Mutational analysis of a minibinder against a Campylobacterales antidote protein

The target is the addiction module antidote protein from Campylobacterales.

Target sequence: MKEEFTKFNLEDYLITDELRKEYLNQVLADGDIEEFKRALFYIAKSKGIENVAKKANLNRESFYKMFKENSKPRFESIFKVVNALDIKLVYA

Starting binder sequence: QIEEYLRDERRRFFEFEDEDDGRYRAVRFLIVGGDLYLSNPSLLLDVSDSEMIRLGRRFEKELRSQ

In silico complex, binder last:
């Protein structure tokens, strides 16, 4: 019997702001800081890393450094990125 | 190509209970070349977007554990 395999990529689900918000809500509810950083990175990638980094007043190199595993970015930088993503982080 | 990947001995399973219907589902996956592949994706056709995102988060953890 031939087993069917399909490539899975979480990033493919991040195509609307509603889905991006759902992803962040789940991570904020029960994820950890590394998963949160990764979620912000994937969402930024889905909206255009250059555009998001520019809005956050970060050059491309600084942006990628923020999201490296075990990095300890300043909260101010995270706050700028969250604002630059232009999604609502309010429980409704 | 997939048959060559099936020789990889790192096959893994995720089991979860669907909150809406109480059914247990087992999703078999492979990690090859940094990519994740699902078998029997038809088992996921009626899974909500929220549950698919939660399942994807579990898969990302598996990818990073390699």
């Amino acid at each position: 019997m031939k087993e069917e395999f399909t490539k899975f990529n979480l990033e493919d689900y991040l195509i609307t702001d509603e889905l991006r918000k759902e992803y962040l809500n789940q991570v904020l509810a029960d994820g950890d800081i590394e998963e949160f950083k990764r979620a912000l990175f994937y969402i930024a990638k889905s909206k255009g890393i250059e555009n998001v980094a520019k809005k956050a007043n970060l050059n491309r190199e600084s942006f990628y450094k923020m999201f490296k595993e075990n990095s300890k970015p300043r909260f101010e930088s995270i706050f700028k990125v969250v604002n630059a993503l232009d999604i609502k982080l309010v429980y409704a | 190509q997939i048959e060559e990947y099936l020789r990889d001995e790192r096959r893994r399973f995720f089991e979860f209970e669907d909150e809406d219907d109480g059914r247990y589902r087992a999703v078999r996956f492979l990690i090859v070349g940094g990519d994740l592949y699902l078998s029997n994706p038809s088992l996921l056709l009626d899974v909500s977007d929220s549950e698919m995102i939660r399942l994807g988060r579990r898969f990302e953890k598996e990818l990073r554990s390699q």

All structures and changes in binding described here are computational predictions, and none has been confirmed by experiment.

The first variant introduces N40Q, R54M and R57L into the starting binder, the initial template. Loop residue N40 forms a backbone hydrogen bond with target E4. In helix 3, R54 grazes target Q26, while R57 lies against target Y23, Q26 and V27 and forms salt bridges with D30 and E35. The binder bearing these mutations is predicted to engage the target less tightly than the template does. Q40 loses the hydrogen bond, M54 makes no lasting contact, and L57 retains only Y23 and Q26. Removing a positive charge beside acidic residues plausibly contributes.

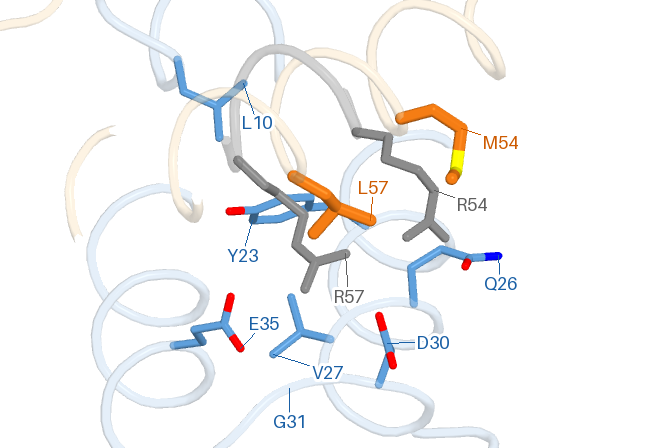
R57L and R54M near target Y23, Q26, D30 and E35, with old side chains in gray, new ones in orange and target residues in blue. Throughout, dashed lines are the polar contacts of just the one model drawn; the description keeps to bonds found in a majority of the models.

The next variant combines N40D, I53L and R57Y. In the template, I53 of helix 3 rests on target E22, Y23 and Q26. The modelled interaction with the target suffers. D40 keeps the backbone bond, and L53 shifts toward target L10, Y13, L14 and L19. Y57 preserves the packing and hydrogen-bonds to target D30 but cannot form salt bridges, which again suggests that the charge matters.

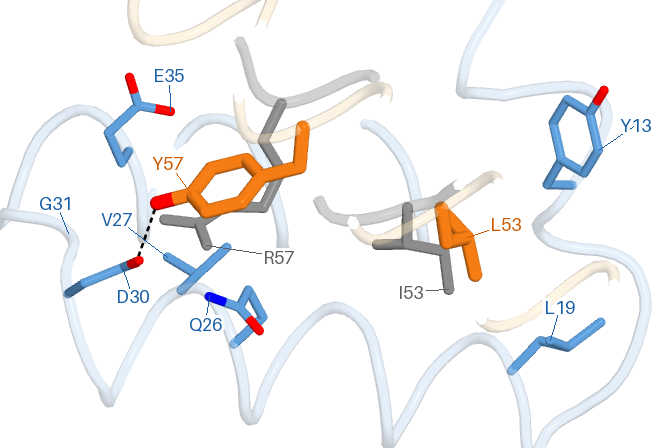
R57Y and I53L with target Y13, L19, Q26, D30 and E35.

L36D, R54Q and R64H are tested together. L36, in strand 3, pairs with the backbone of target F8, and R64, in helix 3, sits against the similarly charged target R38. Carrying these mutations, the binder is predicted to be much weaker than the template. No reliable binding pose emerges, so contacts cannot explain the result. Aspartate, which favors strands poorly, might disturb the pairing.

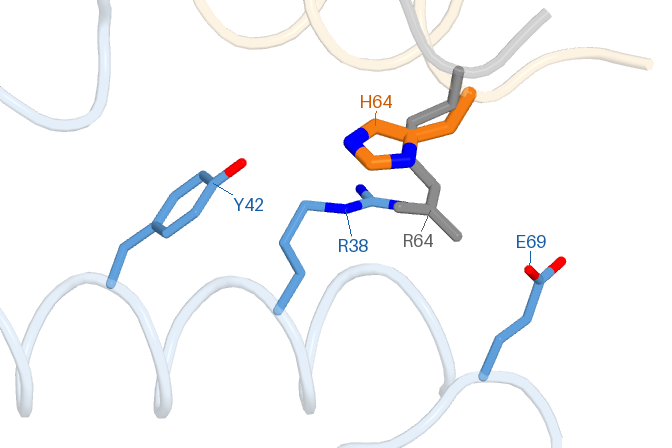
R64H with target R38, Y42 and E69.

Another variant comprises L38R, D49Y and S50R. L38, in strand 3, bonds to the backbone of target T6 and touches F8. In helix 3, D49 contacts target L19 and S50 hydrogen-bonds to target E22. The predicted outcome is a complex of essentially unchanged stability, and the template is retained. Binder R38 keeps the leucine's contacts and hydrogen-bonds to target Y13, Y49 moves to target Y13 and I15, and R50 forms a salt bridge with target E22. These additions may be too exposed to contribute much.

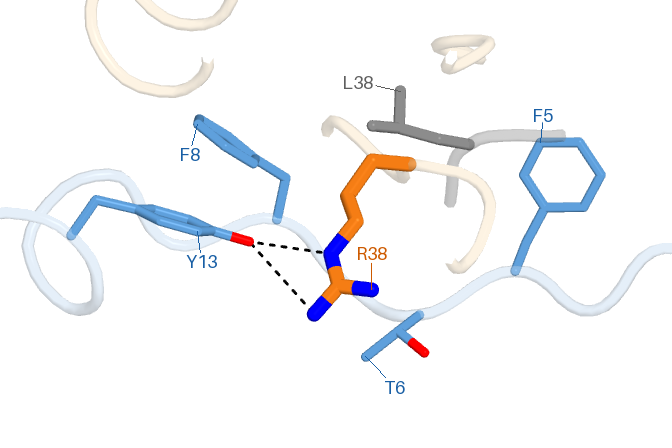
L38R with target F5, T6, F8 and Y13.

R28K, R57K and R64E alter the arginines that face target E3, the D30 and E35 pair, and R38, respectively. They are expected to render the binder neither more nor less potent at binding. Both lysines preserve the salt bridges, consistent with charge mattering more than arginine itself. E64 pairs with target R38 but approaches target D32, perhaps exchanging one repulsion for another.

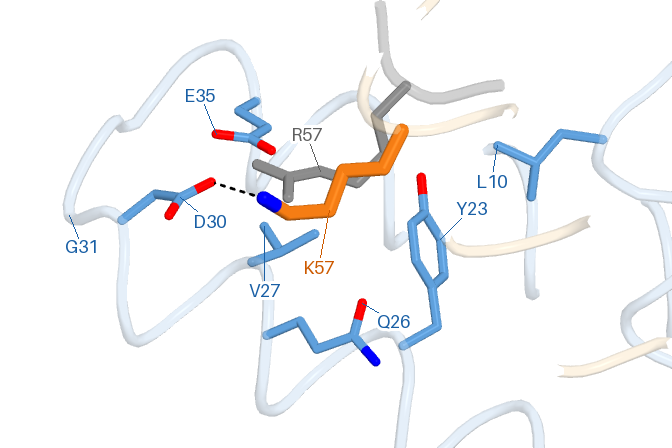
R57K with target Y23, Q26, V27, D30 and E35.

L38F, I53F and R54E replace residues that touch target T6 and F8, the helix around Y23, and the edge of Q26, respectively. The binder bearing them is computed to engage the target less tightly than the template does. F38 keeps the backbone bond, and E54 remains peripheral. F53, like L53 earlier, leaves target E22 and Q26 for L10, Y13 and L14, and binder S50 loses its bond to target E22. Isoleucine may seat helix 3 better, although neither replacement is tested alone.

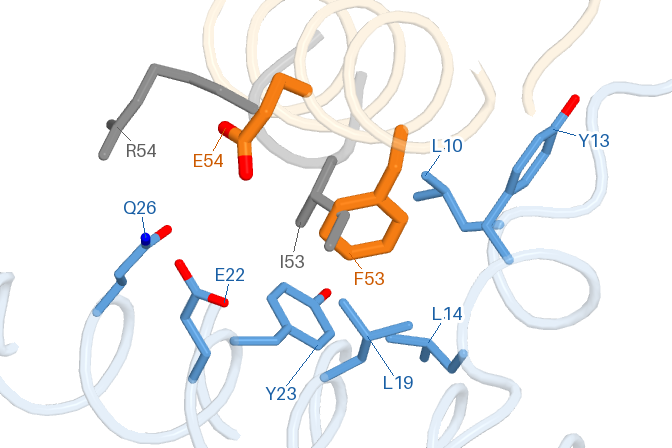
I53F and R54E with target L10, Y13, L14, E22, Y23 and Q26.

L45R changes a helix 2 residue that has no persistent contact with the target. The predicted interaction is unaffected. The arginine also makes no lasting contact, so the position appears to lie outside the interface.

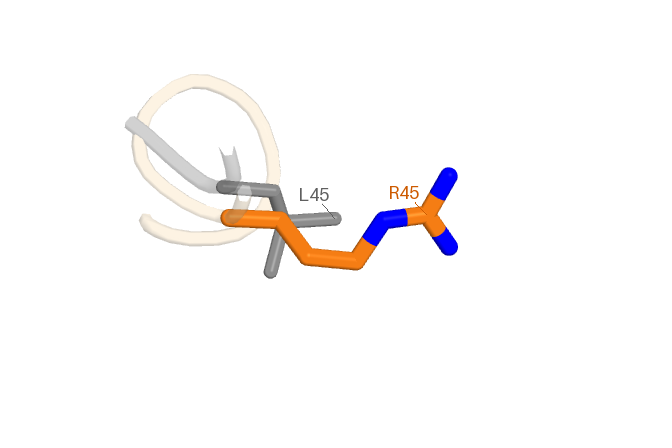
L45R, with no target residue near enough to be drawn.

L36G removes the side chain of the residue paired with target F8. Carrying L36G, the binder is probably no different from the template in modelled affinity. The backbone hydrogen bond survives. The leucine thus appears dispensable, and the earlier result with L36D more likely reflects the aspartate or the accompanying mutations.

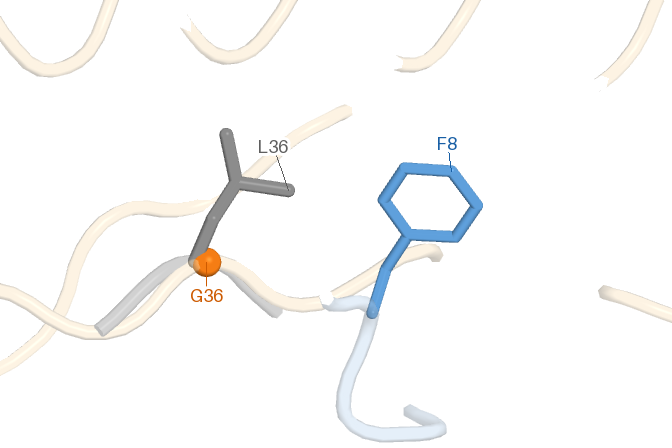
L36G with target F8.

The following variant contains R25P, L38I and F59I. R25, in strand 2, stays clear of the target, whereas L38 and the helix 3 residue F59 both touch target F8. The computed outcome leaves the complex about as stable as before. P25 remains out of contact, I38 reproduces the leucine's interactions, and I59 withdraws. Binder L36 now reaches target F8 and may compensate.

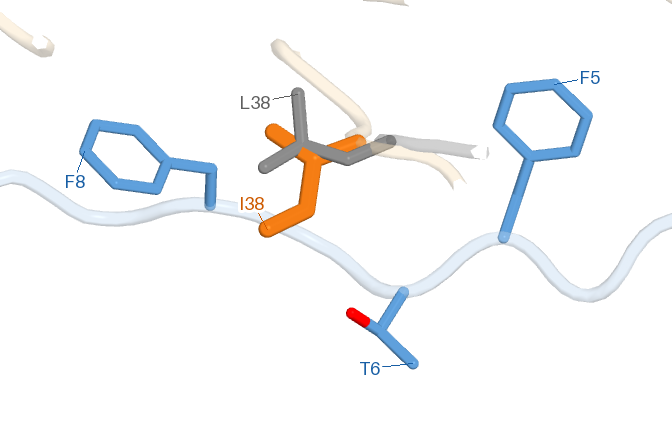
L38I with target F5, T6 and F8.

L30V, L38N and P41L are combined next. L30, in strand 2, contacts target F5, and P41, in helix 2, contacts target T6. The mutations are predicted to make the binder neither more nor less potent. V30 still meets target F5, and L41 turns toward target M1 and E3. N38 retains the bond to target T6 and the contact with F8, suggesting that this position works largely through its backbone.

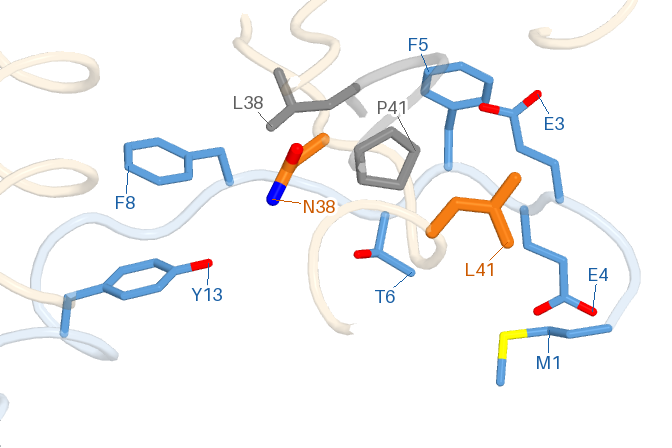
L38N and P41L with target M1, E3, T6 and F8.

S50Y replaces the serine that hydrogen-bonds to target E22. The binder bearing S50Y is expected to engage the target about as tightly as the template does. Y50 lies against target E22 and has a backbone hydrogen bond with Q26, which may offset the lost serine bond.

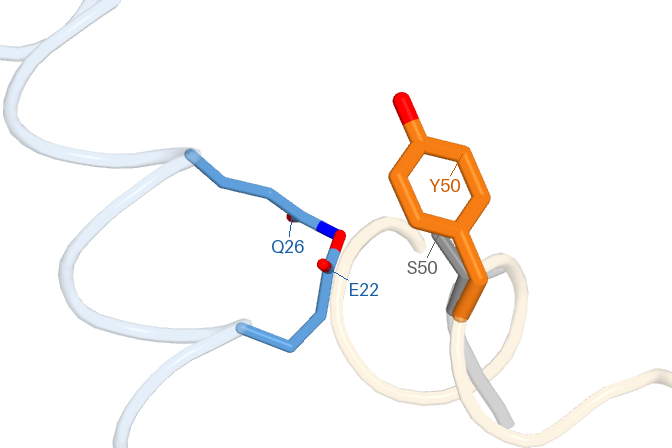
S50Y with target E22 and Q26.

D35E lengthens the acidic residue in strand 3 that forms a salt bridge with target K7. The computed interaction is essentially unaffected. The glutamate keeps both the packing and the salt bridge, presumably because the flexible lysine accommodates either length.

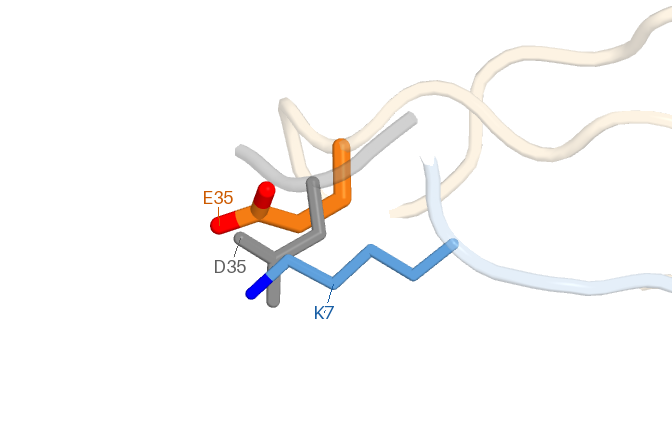
D35E with target K7.

L30F enlarges the side chain resting on target F5. Carrying L30F, the binder is predicted to be about as strong as the template. F30 contacts target F5, but binder Y37 ceases to, so one ring may simply displace the other.

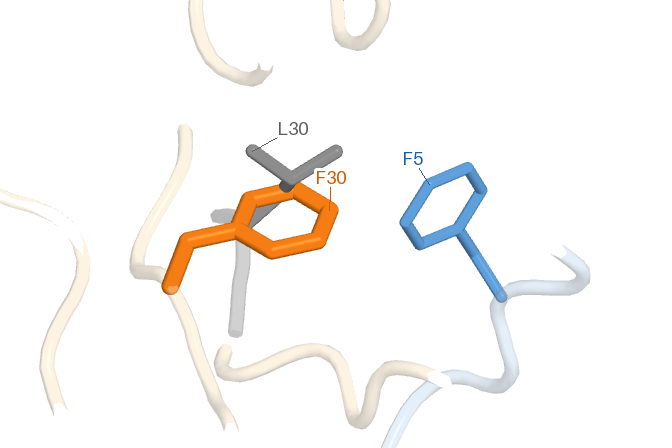
L30F with target F5.

G56L adds a side chain in helix 3, where the glycine only skims target F8 and L10. The mutation is predicted to stabilize the complex, and this variant becomes the template. L56 nestles against target F8, L10 and Y13, while binder M52 shifts from target Y13 to L19 and binder L44 reaches Y13. The leucine probably fills a hydrophobic gap, and it also favors a helix more than glycine does.

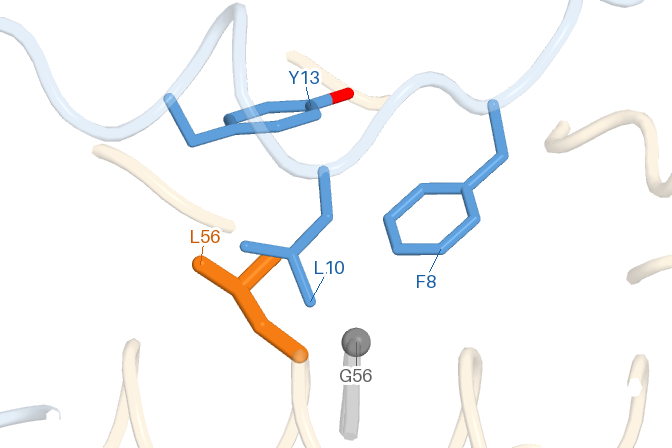
G56L with target F8, L10 and Y13.

I2P, L38I and S50R are made on the G56L template. I2, in helix 1, touches target F5, L38 contacts target T6 and F8, and S50 hydrogen-bonds with target E22 and Q26. The mutations render the binder more potent in the prediction and are all carried forward. P2 leaves the interface, I38 keeps the leucine's contacts, and R50 lies along target E22 while retaining the backbone bond with Q26. These contacts do not readily explain the gain, and L38I and S50R each appeared earlier in neutral combinations.

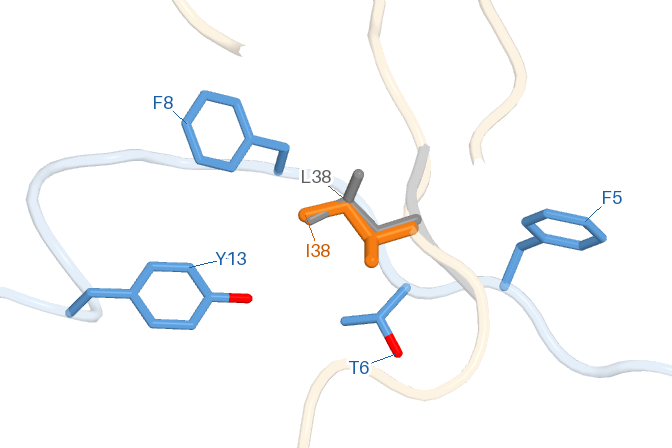
L38I with target F5, T6, F8 and Y13.

D35E, P41N and R57E are applied to the updated template. D35 pairs with target K7, P41 brushes target T6 and Y13, and R57 contacts target Y23, Q26 and V27 while bridging to D30 and E35. The binder bearing these mutations is predicted to engage the target far less tightly than the template does. Binder E35 keeps its salt bridge, and N41 just reaches target E3. E57 holds only target Q26 and places a negative charge beside D30. Since D35E alone was neutral earlier, this charge reversal is the likeliest cause, although P41N may contribute.

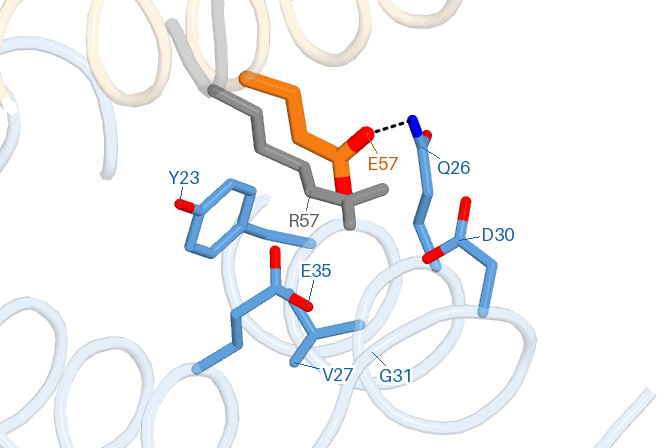
R57E with target Y23, Q26, V27, D30 and E35.

The best design overall carries I2P, L38I, S50R and G56L. It is predicted to bind far better than the starting binder, with a confidently modelled interface.

Final binder sequence: QPEEYLRDERRRFFEFEDEDDGRYRAVRFLIVGGDLYISNPSLLLDVSDREMIRLLRRFEKELRSQ

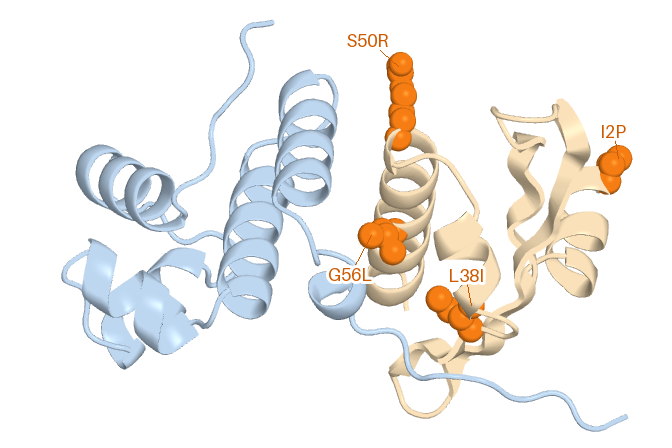
The final complex, with the target in pale blue, the binder in pale orange and the mutated side chains as orange spheres.

The predictions favor a binder whose strand 3 pairs with the backbone of target T6 and F8 through positions 38 and 36. Position 38 accepts varied side chains and position 36 tolerates glycine, although aspartate there is suspect. Around this strand, the models retain a positive residue at 28 for target E3, an acidic residue at 35 for target K7, and hydrophobic or aromatic residues at 30 and 37 for target F5.

In helix 3, the predictions favor leucine over glycine at 56, against target F8, L10 and Y13, the only gain traced to a single mutation. They also favor keeping isoleucine at 53 and arginine or lysine at 57, facing target D30 and E35, whereas position 50 is permissive. Leucine or phenylalanine at 53 and uncharged or, especially, acidic residues at 57 appear only in variants predicted to bind more weakly and are best avoided.